# Side-chain swaps in a nanobody against Gar1

The starting design was a 122-residue nanobody (VHH) against Gar1, a component of the H/ACA RNA-protein complex, from Archaeoglobaceae.

Target: MLKRIGIVAKISKTGNIIVKAEYVPKIGADVVDKRLRKIGYVYDVIGPVSQPYVVVRPKDKNPDLSGSELFVVIEDGRGGKGKGKGGRKKGGRKGEGSRKGRNR

Starting binder: QVQLVESGGGSVQAGGSLRLSCAASGSISGIYIMGWYRQAPGKQRELVAAIFDDDIALYADFVKGRFTISRDNAKNTVYLQMNSLKPEDTAVYYCKARVFPNPGSLERIDYWGQGTQVTVSS

Structure prediction before any mutation:
């Protein structure tokens, strides 16, 4: 499940991406663009609750992302897991709501 | 342990300028970002400006080009040049440093200065 963080406001010389945030993700969460390409991970969150900024540490050096939308992948607890997944993953069912299926 | 000492606060009339300084000492090698926050009576502490270890700066929207954050690495000191001051800039200004003590970890520790008062009169 994708959740929009916000719009990229600034990029540092070392490539750290500063997002003016509308949603505050967990530190360490994977960050993707709207095409699901992995950009990096949430390195830090700074600023006041009324206007947080998210610092994203990039996986690779990327072209200028100024003005782009960035997203985090959120585990939703998969009420139906099926997740299917034949064996590979055993996701927890603990989310905010109830759950179903096995943990791993 | 990081110690932060602010200076440069005071009283000034609207339209005036002040320069705040924050000197860092102690175990400073792990600091990756330093910044200034402010708190007016009855309000929450809010970011004013921050500067990363690669010298990239971030400013709150209310700054609107009036303030400039900079650093002197030789003195481990961060500055906030405050121009075109307005009465609504009246607050206690706090220096903050954020440290990653272990490079492979996402753990982080915040250190705060004791604050310096800025008062801007009409």
């Amino acid at each position: 499940m994708l959740k929009r963080i916000g719009i990229v406001a600034k990029i540092s010389k070392t490539g750290n991406i500063i997002v003016k945030a509308e949603y505050v993700p967990k530190i360490g969460a994977d960050v993707v663009d709207k095409r699901l390409r992995k950009i990096g991970y949430v390195y830090d969150v700074i600023g006041p609750v009324s206007q947080p900024y998210v610092v994203v540490r990039p996986k690779d050096k990327n072209p200028d992302l100024s003005g782009s939308e960035l997203f985090v992948v959120i585990e939703d607890g998969r009420g139906g897991k099926g997740k299917g997944k034949g064996g590979r993953k055993k996701g927890g069912r603990k989310g905010e709501g109830s759950r179903k299926g096995r943990n791993r | 342990q990081v110690q932060l000492v602010e200076s440069g606060g005071g009283s000034v009339q609207a339209g005036g300028s002040l320069r705040l300084s924050c000197a860092a000492s102690g175990s400073i090698s792990g600091i990756y970002i330093m910044g200034w926050y402010r708190q007016a009576p009855g309000k929450q502490r809010e970011l004013v400006a921050a500067i990363f270890d690669d010298d990239i700066a971030l400013y709150a929207d209310f700054v609107k080009g009036r303030f400039t954050i900079s650093r002197d690495n030789a003195k481990n000191t961060v500055y906030l040049q405050m121009n075109s001051l307005k009465p609504e800039d009246t607050a206690v200004y706090y220096c903050k440093a954020r440290v990653f003590p272990n490079p492979g970890s996402l753990e982080r520790i915040d250190y705060w200065g004791q604050g310096t008062q800025v008062t801007v009169s009409s």

Residues are numbered sequentially along each chain, not by an antibody scheme. All structures and binding effects here came from computation, not experiment.

The binder sat mainly on the target's strands. In CDR3, R98 and R108 formed salt bridges with target D44, F100 lay against target Y43, and L106 against target I27, G28 and Y41. In CDR1, Y32 hydrogen-bonded to target D44 and I33 touched target I46. In CDR2, F52 and L58 covered a hydrophobic patch of target I18, I46, Y53 and V55, while I56 rested on target K10 and S12.

Each design was made from, and compared with, the best so far, called the baseline.

## 1. D54E+L106I+R108Y

The predicted verdict on D54E+L106I+R108Y was reduced binding. No reliable pose emerged. Binder D54 had only grazed target K13, and L106 had lain against target I27, G28 and Y41. Tyrosine could not reproduce R108's salt bridge to target D44, a plausible cost, though the swaps were not separated.

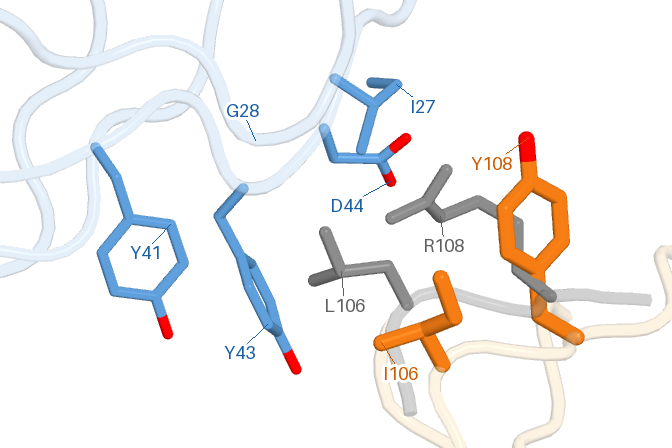
R108Y and L106I overlaid on the earlier pose near target I27, Y41, Y43 and D44, with old side chains gray, new ones orange and target residues blue. Each close-up shows one of several predicted models, with close polar atoms joined by dashes; a bond that most other predictions lack is treated as absent in the text.

## 2. M34T

The model said M34T strengthened the interface. Neither residue at this CDR1 position held a steady target contact, so contacts did not explain the gain. The pose shifted, suggesting an indirect effect of the smaller side chain. This became the baseline.

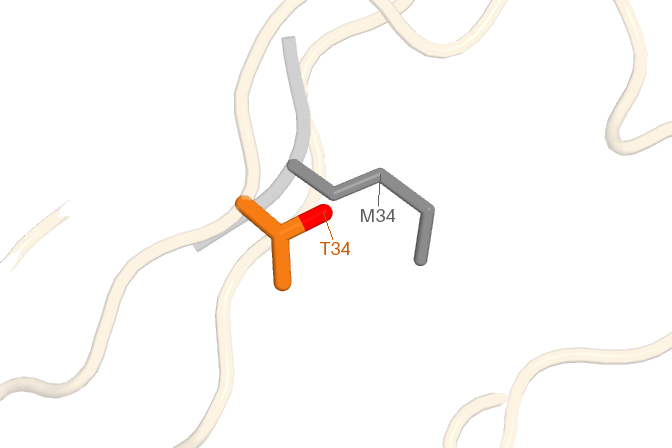
M34T, with no target residue close enough to draw.

## 3. L58Y+R98Y+L106G

For L58Y+R98Y+L106G, predicted affinity fell far below the baseline. The complex could not be placed with confidence. The swaps enlarged binder L58 on the hydrophobic patch, removed R98's charge beside target D44, and deleted the L106 side chain from target I27 and Y43. Any of these could have mattered.

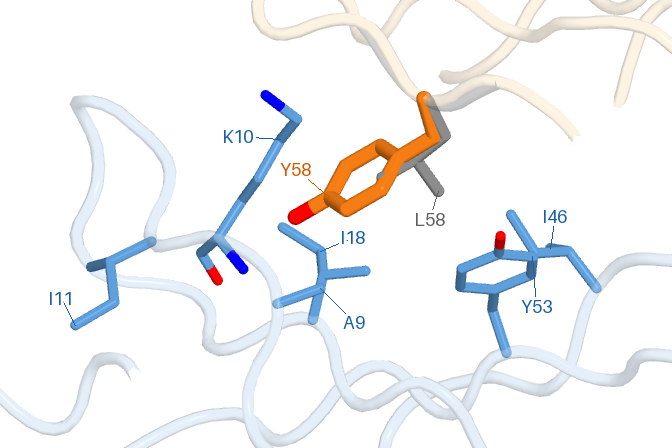
L58Y overlaid on the earlier pose near target K10, I18, I46 and Y53.

## 4. Y59F+P103I+L106Y

Y59F+P103I+L106Y probably left the binder holding less tightly, according to the model. The pose was uncertain. Binder Y59 and P103 had made little or no contact, whereas L106 had lain against target I27 and Y43. A bulkier ring there, or losing proline's restraint on CDR3, may have hurt.

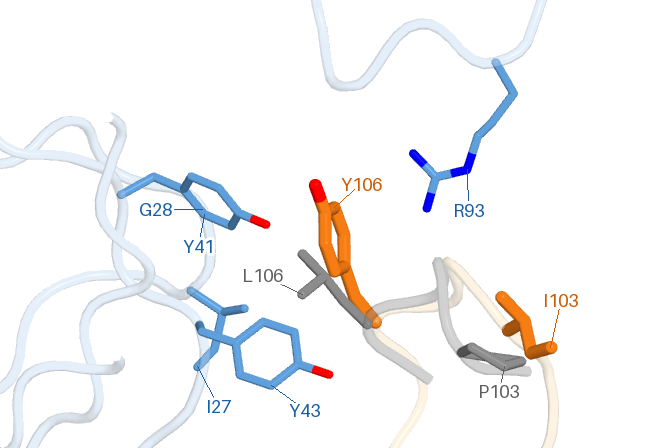
L106Y and P103I overlaid on the earlier pose near target I27, G28, Y41 and Y43.

## 5. Y59N+G104R

The computed verdict on Y59N+G104R was weaker binding. Binder Y59 had only brushed target Y53, G104 had no steady partner, and neither replacement found one. Binder L106 lost its contact with target Y43, perhaps because replacing a flexible glycine reshaped CDR3.

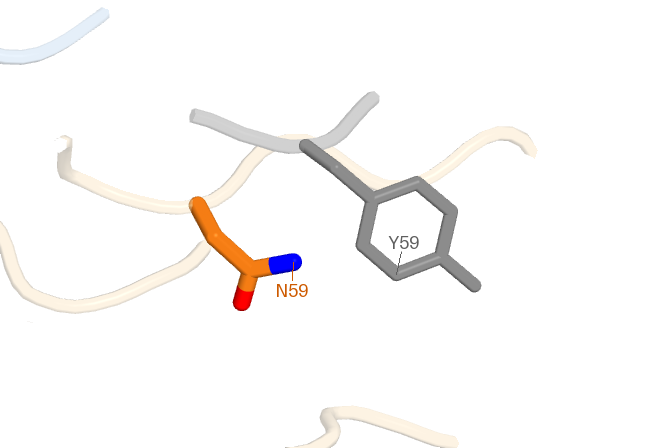
Y59N, with no target residue close enough to draw.

## 6. R98H

The model said R98H greatly weakened the interface. Binder R98 had formed a salt bridge with target D44 and a hydrogen bond to the target V45 backbone. Histidine, shorter and mostly neutral, gave no dependable pose and apparently could not replace those links in this baseline.

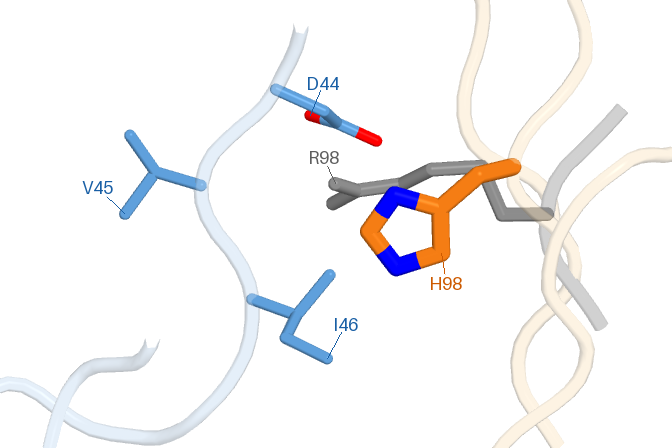
R98H beside target D44, V45 and I46.

## 7. I56D

With I56D, predicted affinity declined from the baseline. Binder I56 had rested on target K10 and S12, and aspartate produced no trustworthy pose. Despite the nearby lysines, a carboxylate may have been too costly to shield from water here.

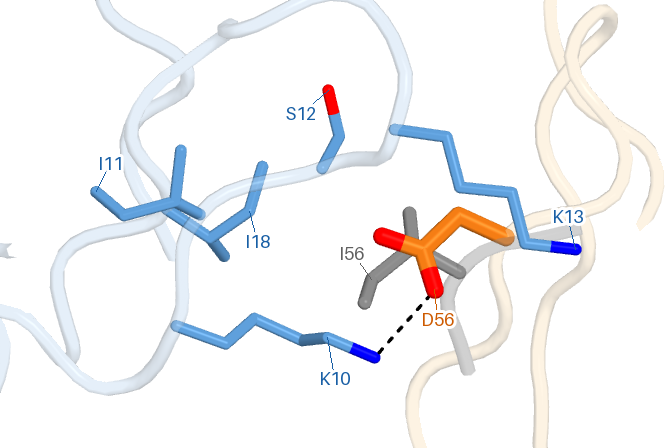
I56D beside target K10, S12 and K13.

## 8. I33L+F52G

I33L+F52G was expected to leave the binder holding far less tightly. No convincing pose was found. Binder I33 had touched target I46, and F52 had covered target I18 and V55. Glycine could have left a gap and loosened CDR2, but the reshaped side chain at 33 may also have contributed.

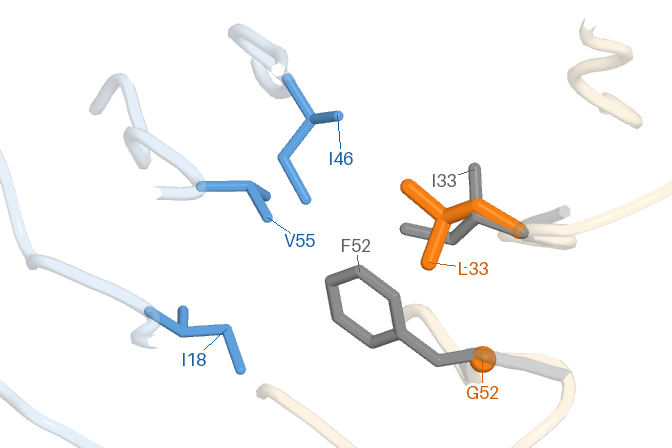
F52G and I33L overlaid on the earlier pose near target I18, I46 and V55.

## 9. A57T+R98Q

The predicted verdict on A57T+R98Q was sharply reduced binding. The pose was again unresolved. Binder A57 had only skimmed target K10, so losing R98's salt bridge to target D44 seemed the likelier cause, in line with design 6.

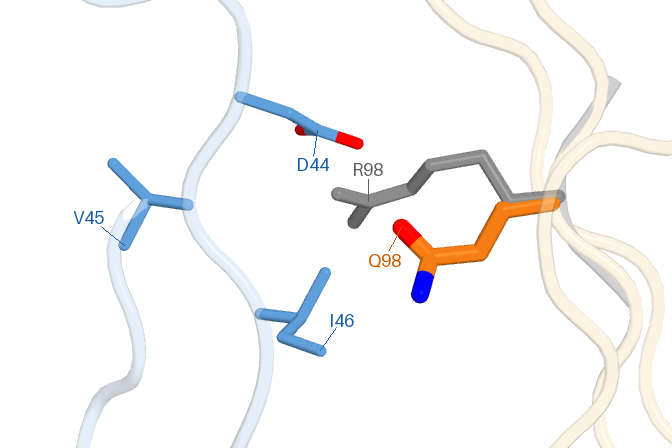
R98Q overlaid on the earlier pose near target D44, V45 and I46.

## 10. I56T

The model said I56T greatly strengthened the interface. Binder T56 kept isoleucine's contacts with target K10 and S12 and added a hydrogen bond to the target K13 backbone. Threonine is branched like isoleucine and polar without aspartate's charge, which likely suited this edge of the site.

The pose shifted, and binder L47 and L106 lost contact with target G47 and Y43, respectively. The swap was carried forward.

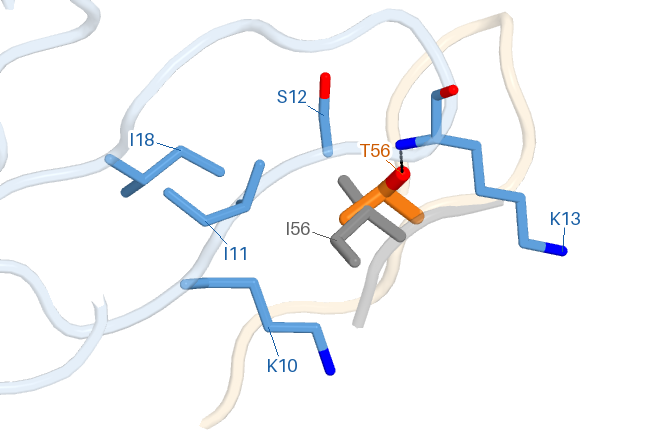
I56T beside target K10, S12 and K13.

## 11. R98H+F100H

For R98H+F100H, predicted affinity improved on the baseline. Binder H98 traded arginine's salt bridge and backbone bond for a hydrogen bond to target D44 and packing against target D44 and I46. Binder F100 had simply lain on target Y43, whereas H100 packed against and hydrogen-bonded to both target Y43 and D44.

In the shifted pose, binder Y32 gained target N16 and V55 as partners, and I33 reached target D44. Since R98H alone had fared badly in design 6, it probably depended on H100, T56 or both. Both histidines were kept.

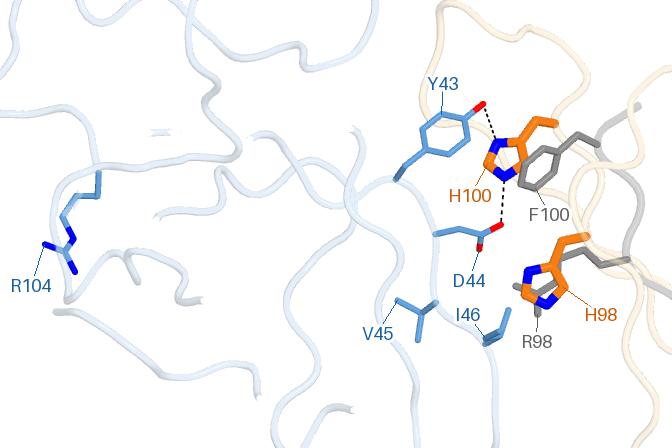
R98H and F100H beside target Y43, D44, V45 and I46.

## 12. A57T

A57T was predicted to leave the binder holding about as tightly. This CDR2 position hydrogen-bonded to target K10 through its own backbone both before and after, which probably made the side chain unimportant. The baseline stood.

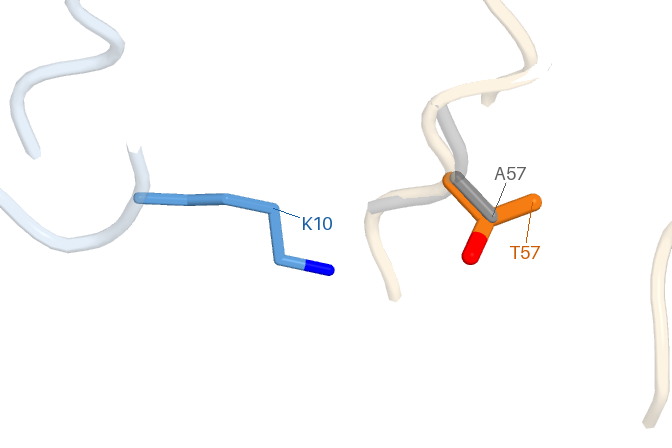
A57T beside target K10.

## 13. Y32Q

The computed verdict on Y32Q was essentially unchanged binding. Binder Y32 had hydrogen-bonded to target N16 and touched target Y43, D44 and V55. Glutamine engaged only target Y43, through packing and a new hydrogen bond, and binder P103 lost its backbone bond to target R57. The contacts did not explain why this cost so little. Y32 stayed.

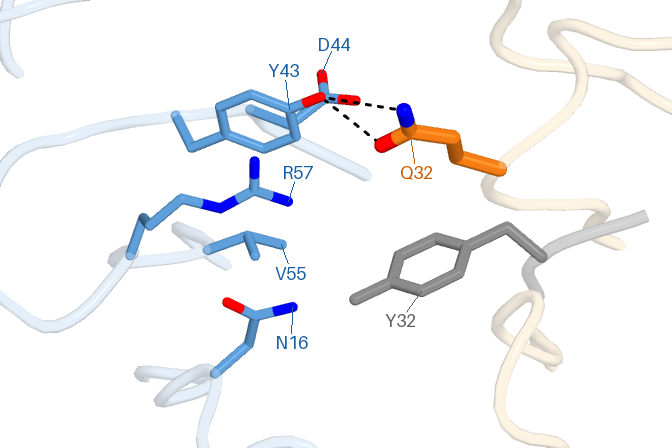
Y32Q among target N16, Y43, D44, V55 and R57.

## 14. F52L+A57T

The model said F52L+A57T left the interface about as strong. Binder F52 had covered target I18 and V55, while leucine only grazed target S12, I18 and I46. T57 kept the backbone bond. Binder L47 took over from L58 against target I46, so repacking may have compensated for the lost ring. Neither swap was adopted here.

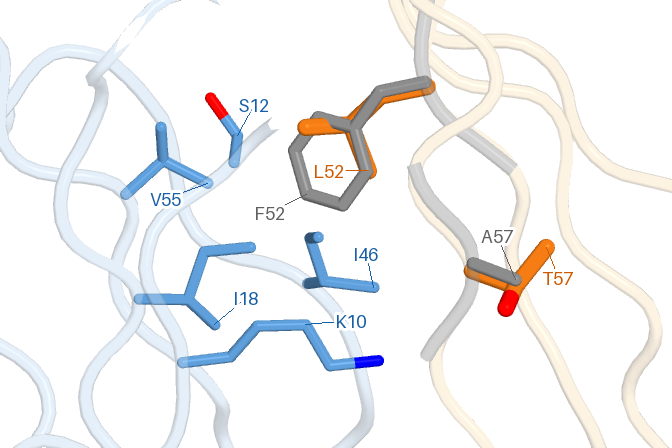
F52L and A57T near target K10, S12, I18, I46 and V55.

## 15. L58Y

With L58Y, predicted affinity dropped far below the baseline. Binder L58 had nestled against target I18, I46 and Y53. Tyrosine kept target Y53 but exchanged the isoleucines for target A9 and K10, suggesting that the ring did not fit the patch.

Binder I33 and H100 also lost packing against target D44, and H100 lost its bond to target Y43. A new hydrogen bond from binder Q44 to target S50 evidently did not compensate.

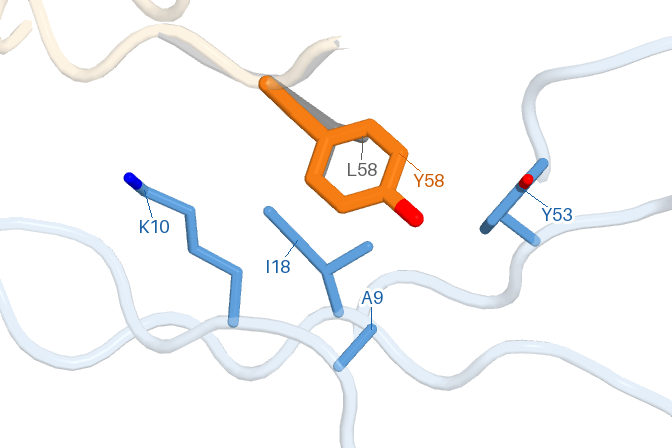
L58Y near target A9, K10, I18 and Y53, with the old binder laid onto the new pose.

## 16. A50P+S105G+R108Y

A50P+S105G+R108Y was expected to leave the binder holding far less tightly. Binder P50 sat closer against target I46 than alanine had, and position 105 still just brushed target Y43. Y108 lacked arginine's salt bridge to target D44 and its bond to the target V45 backbone.

The pose moved, and binder Y37 lost its bond to the target G47 backbone. Losing R108 was a likely cause, although proline could also have strained CDR2.

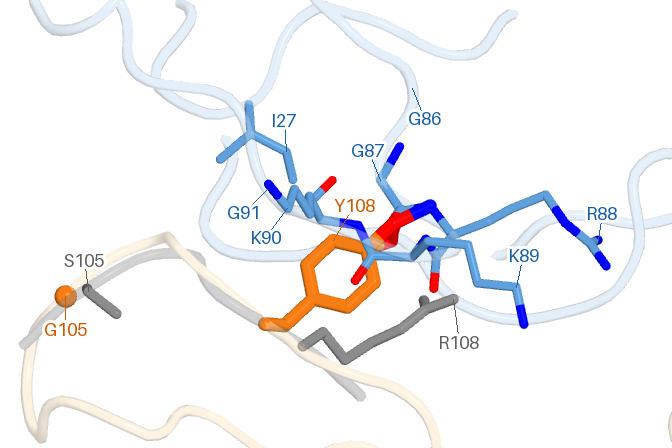
R108Y and S105G with target I27 and the stretch from G86 to G91.

## 17. I33V+F52L+A57T

The predicted verdict on I33V+F52L+A57T was improved binding. Binder V33 kept isoleucine's contact with target I46 but no longer pressed on target D44. L52 and T57 behaved as in design 14, and the pose shifted, with binder L47 gaining target I46 and T56 leaving target K10.

Only I33V separated this design from design 14, so valine appeared to make the difference in this combination, perhaps by easing crowding beside target D44. All three swaps entered the baseline.

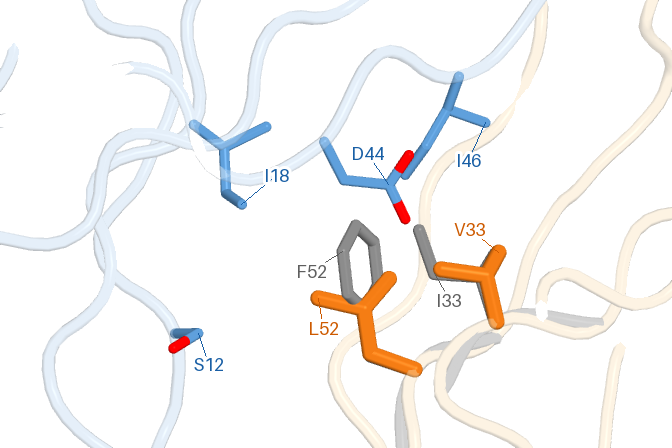
I33V and F52L near target S12, I18, D44 and I46, with the old binder laid onto the new pose.

## 18. D54E+S105D

The model said D54E+S105D greatly weakened the interface. Binder D54 had hydrogen-bonded to target S12 and T14 and to the backbone of target K13 and T14. Glutamate kept only target S12, and binder T56 lost its bond to the target K13 backbone.

The longer side chain probably overshot this loop. Binder D105 merely grazed target Y43, where serine had no steady contact, but an effect of its charge could not be excluded.

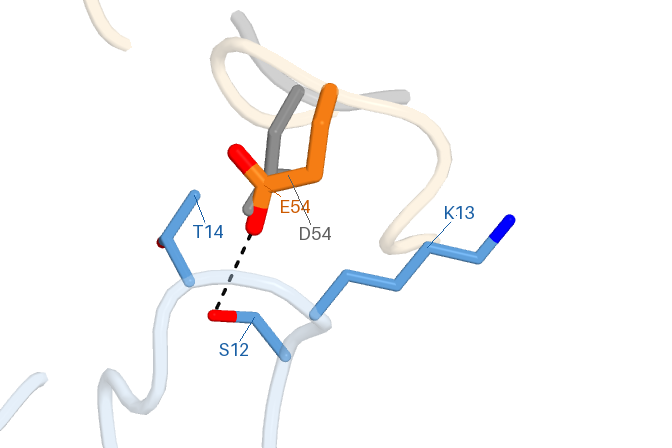
D54E beside target S12, K13 and T14.

## 19. L58Y+R108H

For L58Y+R108H, predicted affinity declined steeply from the baseline. Binder Y58 hydrogen-bonded to target Y53 but lost leucine's contacts with target K10 and I18. H108 lost arginine's links to target D44 and V45, and binder Y37 left target G47 as the pose shifted. L58Y had been costly alone, so the histidine's share was uncertain.

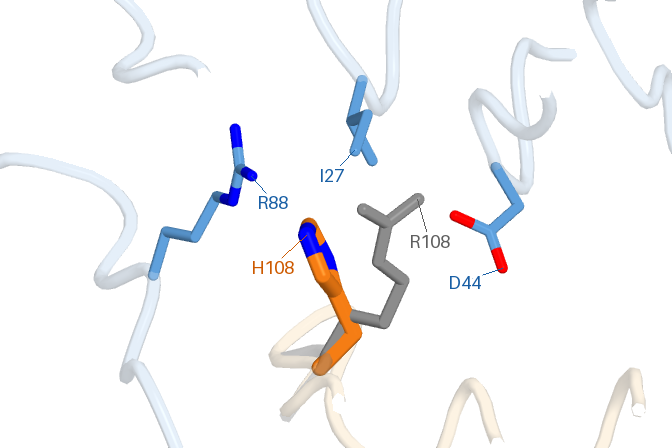
R108H near target I27, D44 and R88, with the old binder laid onto the new pose.

## What the predictions favor against Gar1

The best overall was design 17, carrying I33V+M34T+F52L+I56T+A57T+R98H+F100H. It had a confidently modelled interface and was predicted to bind far better than the start.

Final binder: QVQLVESGGGSVQAGGSLRLSCAASGSISGIYVTGWYRQAPGKQRELVAAILDDDTTLYADFVKGRFTISRDNAKNTVYLQMNSLKPEDTAVYYCKAHVHPNPGSLERIDYWGQGTQVTVSS

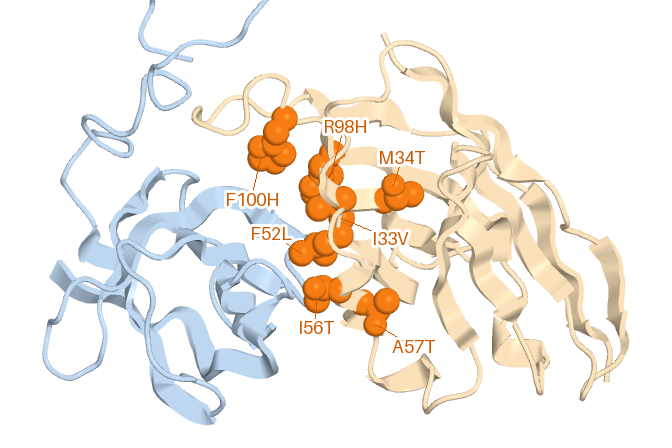
The final complex, with the target pale blue, the binder pale orange and side chains that differ from the start as orange spheres.

Around target Y43 and D44, the predictions favored hydrogen-bonding histidines together at binder 98 and 100, alongside a long, positive arginine at 108. At the target's S12 to T14 segment, they favored short polar side chains that reach the backbone: binder D54 and T56.

The hydrophobic patch around target I18, I46 and Y53 suited modest aliphatic residues, namely binder V33, L47 and L58. Binder L106 covered target I27, G28 and Y41, Y37 bonded to the target G47 backbone, and D61 paired with target K20. Binder T34 helped without a steady contact, while positions 32, 52 and 57 tolerated some change.

The clearest things to avoid were tyrosine at binder 58, aspartate at 56, and replacing R98 without support from other swaps. Designs with glutamate at 54, glycine at 52, or replacements for L106 or R108 also had weaker predicted binding, though those swaps were never tried alone.